# Substitutions in a nanobody against a DUF2914 domain-containing protein

The surface this nanobody covers on its target, a DUF2914 domain-containing protein, consists mainly of β-strands and neighbouring loops. It offers positively charged side chains, aromatic rings and backbone groups available for hydrogen bonding.

Target sequence: MKMIAMLIGLSLGVAAWAQAPADPMKTGSAVTTVKVERMVAATGVKDREPVGEAATFDAGLFRVYCWSLVRAESVPAAIKHAWHLDGKKVSEIPLAINYARTRTWSSKAVRAGNWKVSAVTEAGEVLSSVSFTVTAAPAQ

Starting nanobody: QVQLVESGGGLVQPRGSLRLSCAASGFISSIQSISWYRQAPGKEREMVSTIHLDDDDTNYSDSVKGRFTISRDNAKNTVYLHMNSLKPEDTAVYYCNADTNDGDPWGQGTQVTVSS

Backbone model:
């Protein structure tokens, strides 16, 4: 079986008490093709669909969701949502792709600024991005 | 799949303290947040507190702010609800719930009873 991966006996659960659910018994042969059909910023997710899609959010909104519809030629696969604030990466959130068409999302507490979320492969390829602005509360 | 097991409930006197535990197992990398809910007899289940695992952002219902604290232990894959200044109104079954992309599993609940 494929390499690597095979982190047999090394599943420590230490990386922010999360570990990917994927089975990494890969042989190092084929790379799964993954594409993003739709990617949006939103105020929430309900019934696996985005709600309150927008490109601008009020500073009173404390958390923004990034929702994506991902298509994979074979599963399991994985992507990450890479969150940037004013050009600086602040987080990478791994997302399992367990279906040929998978609805998946992440969220973060936000503050005023220019945000961008990129869907990236495990190898770092940018598949899609969405940008949004969080407006500062007026100085009073 | 993700499994959640609550523990730490019990009988406590008013103004007492308890610590509830929510232990997660299975595909825990899929968990984005853990929430505590409670349900008193004859009432709807209500949110108590949430912790988001990627940024440690926390939220509390107004009824528990200042008395309850949610925290986590990364090494044990466990989320805690530290309950202080307990009141009879806090009597309920407490449930933990995980928000994942593949479902929102619940634990089976743990009873907290605050005697008057």
């Amino acid at each position: 079986m494929k390499m690597i991966a095979m982190l047999i006996g090394l599943s420590l659960g230490v990386a922010a008490w999360a570990q990917a659910p994927a089975d990494p018994m890969k042989t190092g042969s084929a790379v799964t093709t993954v594409k993003v059909e739709r990617m949006v910023a939103a105020t929430g997710v309900k019934d696996r669909e985005p709600v309150g899609e927008a490109a601008t959010f009020d500073a009173g909104l404390f958390r923004v969701y990034c929702w994506s519809l991902v298509r994979a030629e074979s599963v399991p696969a994985a992507i990450k949502h890479a969150w940037h604030l004013d050009g600086k990466k602040v987080s990478e959130i791994p997302l399992a792709i367990n279906y040929a068409r998978t609805r998946t999302w992440s969220s973060k507490a936000v503050r005023a600024g220019n945000w961008k979320v990129s869907a990236v492969t495990e190898a770092g390829e940018v598949l899609s991005s969405v940008s949004f602005t969080v407006t500062a509360a007026p100085a009073q | 799949q993700v499994q959640l097991v609550e523990s730490g409930g019990g009988l406590v006197q008013p103004r007492g303290s308890l610590r509830l535990s929510c232990a997660a197992s299975g595909f825990i990398s899929s968990i984005q947040s853990i929430s505590w809910y409670r349900q008193a007899p004859g009432k709807e289940r209500e949110m108590v507190s949430t912790i988001h695992l990627d940024d440690d952002d926390t939220n509390y219902s107004d009824s528990v702010k200042g008395r309850f604290t949610i925290s986590r232990d990364n090494a044990k894959n466990t989320v805690y609800l530290h309950m202080n200044s307990l009141k009879p109104e806090d009597t309920a079954v407490y449930y933990c719930n995980a928000d994942t992309n593949d479902g929102d599993p619940w634990g089976q609940g743990t009873q907290v009873t605050v005697s008057s």

All structures and binding outcomes here are computed rather than measured. Numbering runs sequentially along each chain and follows no antibody scheme. Substitutions are always in the binder, and each mutant is compared with the baseline, the best design so far.

## F27→L/D102→G

If F27→L/D102→G were made, predicted binding would be weaker. In CDR3, D102 hydrogen-bonds to target N98 and rests against Y99, while F27 in CDR1 has no consistent partner. The mutant cannot be placed reliably on the target. Losing the aspartate side chain may be responsible, but neither substitution is tested alone.

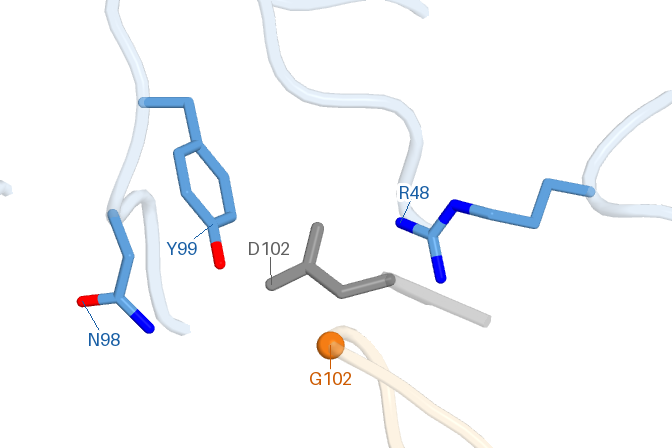
D102→G near target R48, N98 and Y99, with the old side chain gray, the new residue orange and target residues blue. The close-ups each come from a single predicted structure, whose polar contacts are dashed; the text follows the consensus of the predictions, so the two can differ.

## S29→F

What S29→F does is reduce predicted binding. S29 in CDR1 makes no lasting contact, and with phenylalanine there the binding orientation becomes uncertain. The contacts do not explain the loss.

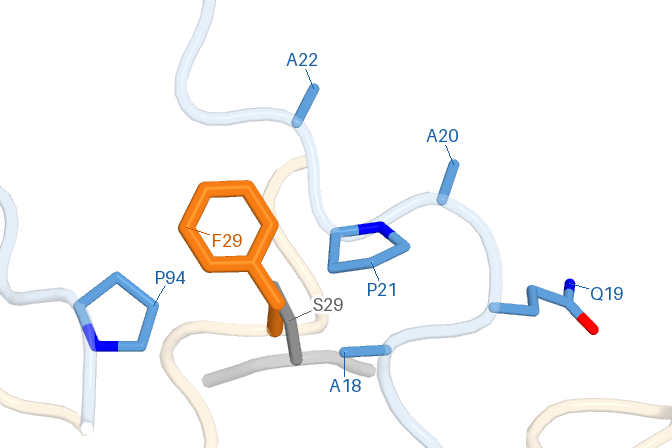
S29→F with target A18 through A22 and P94.

## T100→L

The modelled outcome of T100→L is a loss of binding. T100 in CDR3 only grazes target W105, and the mutant has no dependable placement. A small, polar, β-branched residue may shape this loop better than leucine does.

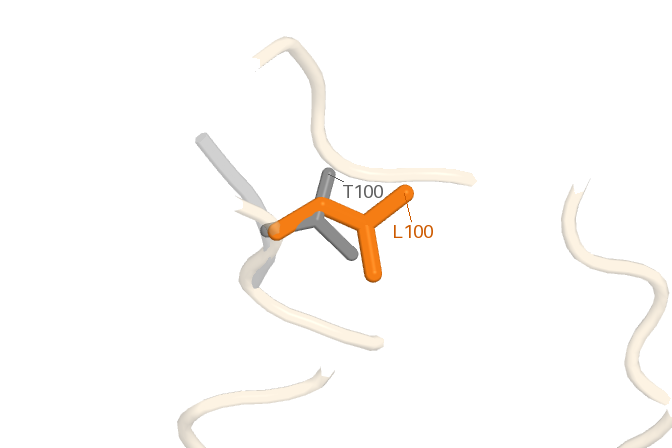
T100→L, overlaid on the baseline pose, with no target residue near enough to draw.

## S29→R/D57→F

With S29→R/D57→F, binding would be expected to suffer. S29 has no regular contact to lose, but D57 in CDR2 forms a salt bridge with target R63 and lies against A109. No clear binding mode emerges for the mutant. Removing an acid while adding a base plausibly makes a poorer match for this positive surface.

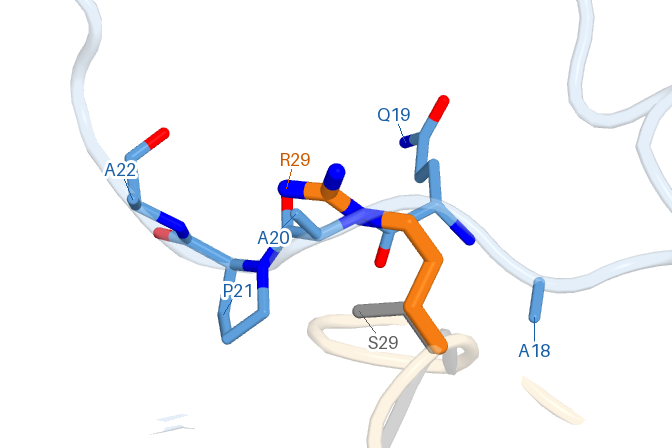
S29→R, overlaid on the baseline pose, beside target A18 through A22.

## S29→L/I31→H/H52→L

What S29→L/I31→H/H52→L does is sharply reduce predicted binding. Of the original residues, only H52 in CDR2 engages the target steadily, lying against R63 and hydrogen-bonding to it. The mutant's position is unresolved. Leucine offers neither a flat ring nor a polar group, which may matter, though the CDR1 substitutions could also contribute.

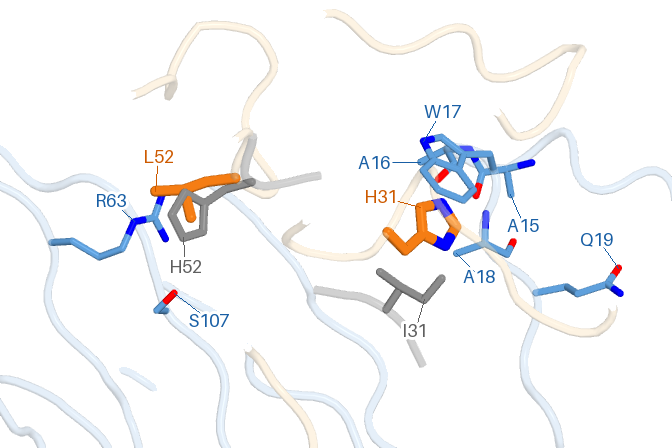
H52→L and I31→H, overlaid on the baseline pose, with target A15 through Q19, R63 and S107.

## D57→Y

The predicted outcome of D57→Y is no real change in binding. The nanobody sits differently, and Y57 leans on target R111 in place of the aspartate's contacts with R63 and A109. The new arrangement may offset the lost salt bridge. The starting design remains the baseline.

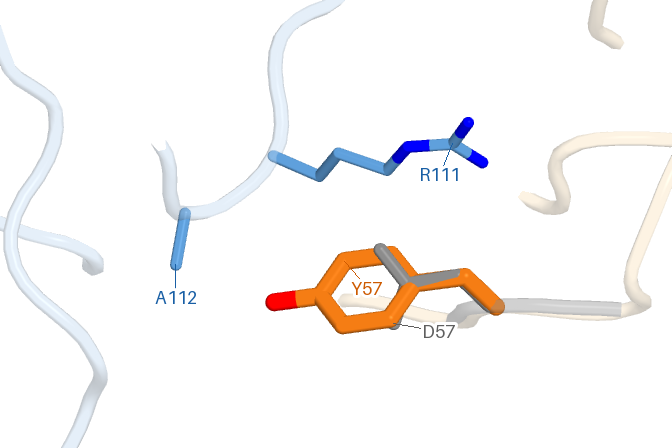
D57→Y near target R111 and A112, with the baseline binder overlaid on the mutant's pose.

## G26→N/D54→N

If G26→N/D54→N were made, predicted binding would improve. Position 26 has no stable contact before or after. In CDR2, N54 stays against target I93 but trades the aspartate's salt bridge with K108 for a hydrogen bond to the S107 backbone. The nanobody shifts, bringing its Q32 against target W105.

Unlike a carboxylate, an amide can donate hydrogen bonds, which may suit this exposed backbone, although a contribution from N26 cannot be excluded. This mutant becomes the baseline.

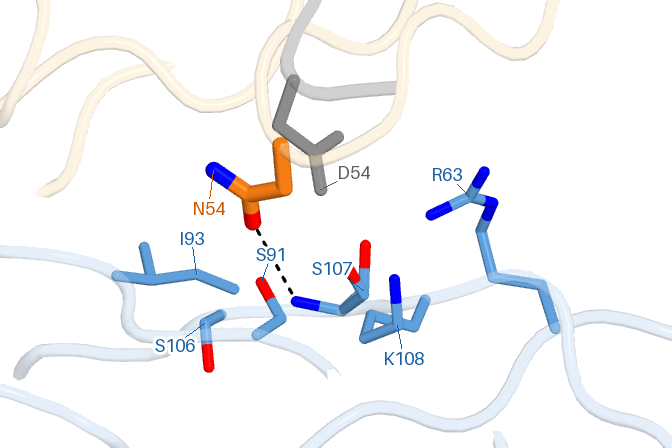
D54→N among target R63, S91, I93 and S106 through K108.

## F27→N/S29→F/H52→Y

What F27→N/S29→F/H52→Y does is boost predicted binding. Position 27 still lacks a steady partner. S29 touches target P94 in the current baseline, whereas F29 lies among the mostly nonpolar target residues M3, A5, L7, A18 and Q19. Y52 keeps a ring against target R63. As the nanobody moves, its A24 and L53 meet target W17, and its N54 gains a hydrogen bond to target R63.

Tyrosine may pair well with arginine's flat, charged group, but no substitution can take sole credit. S29→F was unfavorable alone, so either its effect depends on context or the other two outweigh it. All three carry forward into the baseline.

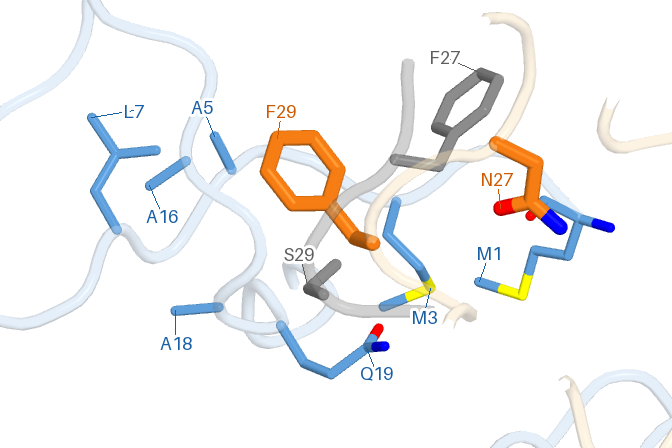
S29→F and F27→N near target M3, A5, L7, A18 and Q19, with the previous binder overlaid on the mutant's pose.

## F29→Y/L53→K

The computed outcome of F29→Y/L53→K is a large loss of binding. F29 contacts the target's N-terminal stretch and L53 rests on target W17, whereas the mutant finds no convincing orientation. Both substitutions add polarity to largely hydrophobic contacts, a hydroxyl in one case and a charge in the other, so either could be at fault.

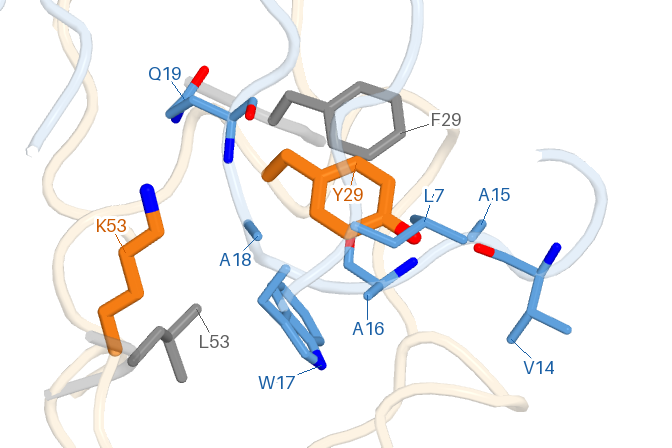
F29→Y and L53→K, overlaid on the baseline pose, with target L7 and V14 through Q19.

## D99→G

If D99→G were made, binding would be expected to improve greatly. D99 in CDR3 only brushes target W105. G99 has no persistent contact, and the nanobody shifts position, so no new interaction at this residue explains the gain. Glycine may let the loop settle better, or spare a poorly paired charge from losing its surrounding water. This mutant is the new baseline.

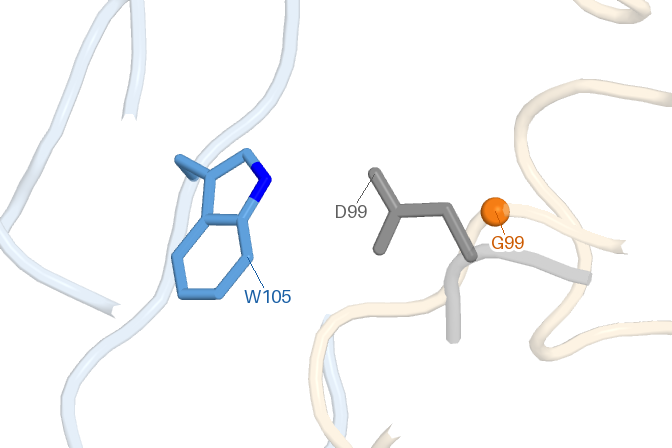
D99→G beside target W105.

## Y52→V/D55→I/N101→I

What Y52→V/D55→I/N101→I does is severely weaken modelled binding. In the baseline, Y52 lies against target R63, and D55 forms salt bridges with R63 and K108 while hydrogen-bonding to the A109 backbone. Binder N101 sits against target T104 and W105, hydrogen-bonds to the W105 backbone, and bonds to R48 through its own backbone.

The mutant has no reliable placement. Aliphatic side chains supply neither charge nor hydrogen bonds, so CDR2 and CDR3 may lose their hold together.

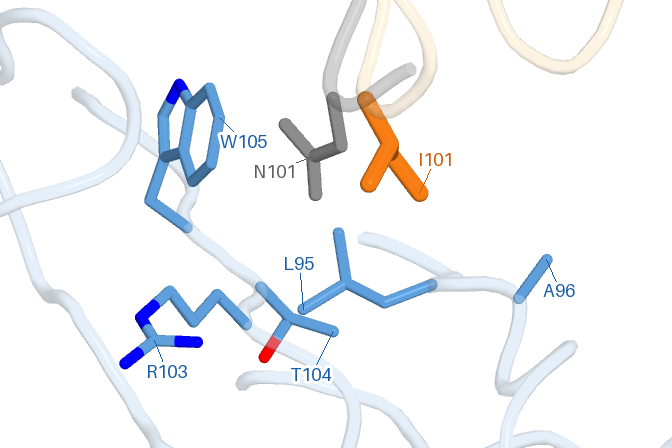
N101→I, overlaid on the baseline pose, with target L95, A96 and R103 through W105.

## Y52→H/N101→Q

The predicted outcome of Y52→H/N101→Q is a large drop in binding. H52 stays against target R63 and adds a hydrogen bond to it. Q101 keeps the asparagine's contacts and adds a hydrogen bond to target T104. Elsewhere, binder Q32 gains a hydrogen bond to target W105, while binder D102 loses the one it makes to target Y99 in the baseline.

These contacts hardly account for so large a loss. Even conservative substitutions that add hydrogen bonds can fare poorly.

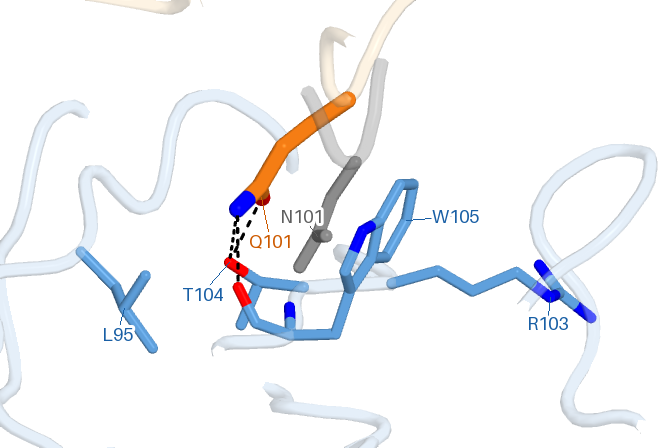
N101→Q with target L95, R103, T104 and W105.

## Q32→V/Y52→Q/D55→V

With Q32→V/Y52→Q/D55→V, predicted binding would be badly compromised. Q32 in CDR1 hydrogen-bonds to the backbone of target W105, which a valine side chain cannot do. The other substitutions remove the ring beside target R63 and the acid bridging R63 and K108. The mutant's binding mode is uncertain, and any of these losses could contribute.

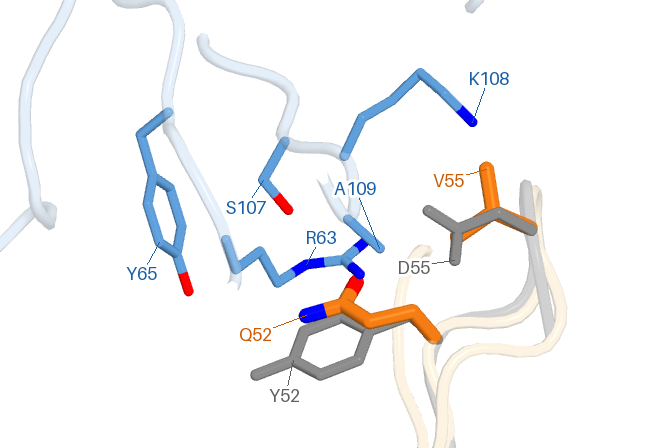
D55→V and Y52→Q, overlaid on the baseline pose, with target R63, Y65 and S107 through A109.

## D55→M/D57→Y/D102→V

What D55→M/D57→Y/D102→V does is greatly reduce computed binding. It removes the acids that pair with target R63 and K108 and hydrogen-bond to Y99, leaving no well-defined complex. D57→Y alone was tolerated in the starting design, which points tentatively to the other substitutions or to the combined loss of negative charge.

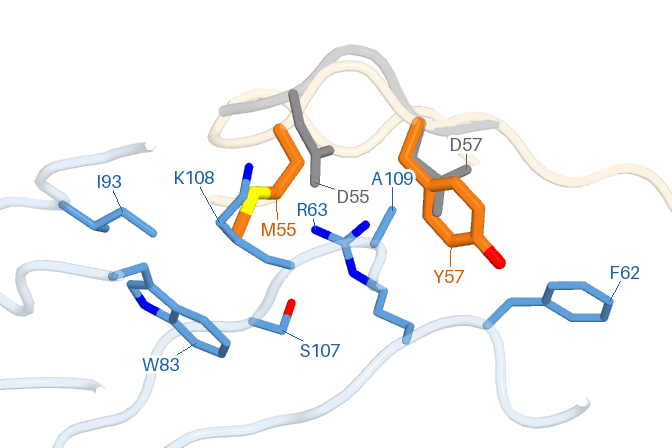
D55→M and D57→Y, overlaid on the baseline pose, near target R63, I93 and S107 through A109.

## N54→R

The expected outcome of N54→R is a major loss of binding. R54 still touches target I93, but the hydrogen bonds to R63 and the S107 backbone give way to one with the W17 backbone. The nanobody shifts, its D57 pressing against target R63 and its D102 losing the bond to target Y99. A long, positive side chain probably fits poorly so near target R63 and K108.

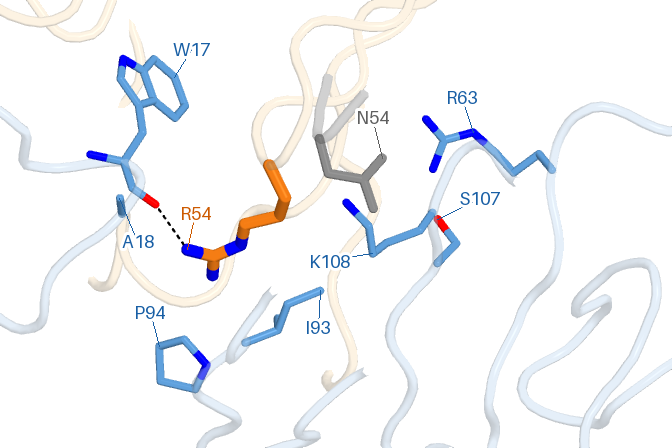
N54→R with target W17, R63, I93, S107 and K108.

## The resulting design and what the target favors

The best design carries G26→N/F27→N/S29→F/H52→Y/D54→N/D99→G. It is predicted to bind far better than the starting nanobody, and its interface is modelled with confidence.

Final sequence: QVQLVESGGGLVQPRGSLRLSCAASNNIFSIQSISWYRQAPGKEREMVSTIYLNDDDTNYSDSVKGRFTISRDNAKNTVYLHMNSLKPEDTAVYYCNAGTNDGDPWGQGTQVTVSS

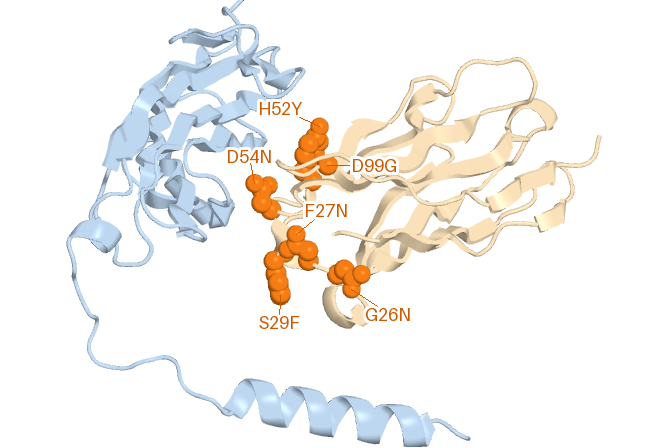
The whole final complex, with the target pale blue, the binder pale orange and side chains that differ from the start as orange spheres.

The predictions favor a CDR2 that complements target R63, K108 and the nearby backbone: tyrosine at 52, a small neutral amide at 54, and aspartates at 55 and 57, of which 57 appears more replaceable. Binder Q32 and N101 provide amides at target W105, and binder D102 adds a polar contact with target Y99.

Glycine at binder position 99 gives the only gain traced to a single substitution, despite making no steady contact. F29 and L53 are not among the final design's firm contacts, so their packing on the target's N-terminal stretch is a less certain guide.

The predictions disfavor arginine at 54 and leucine at 100. They also disfavor combinations that add positive charge, replace the polar contact residues with aliphatic ones, or change Y52 and N101 together.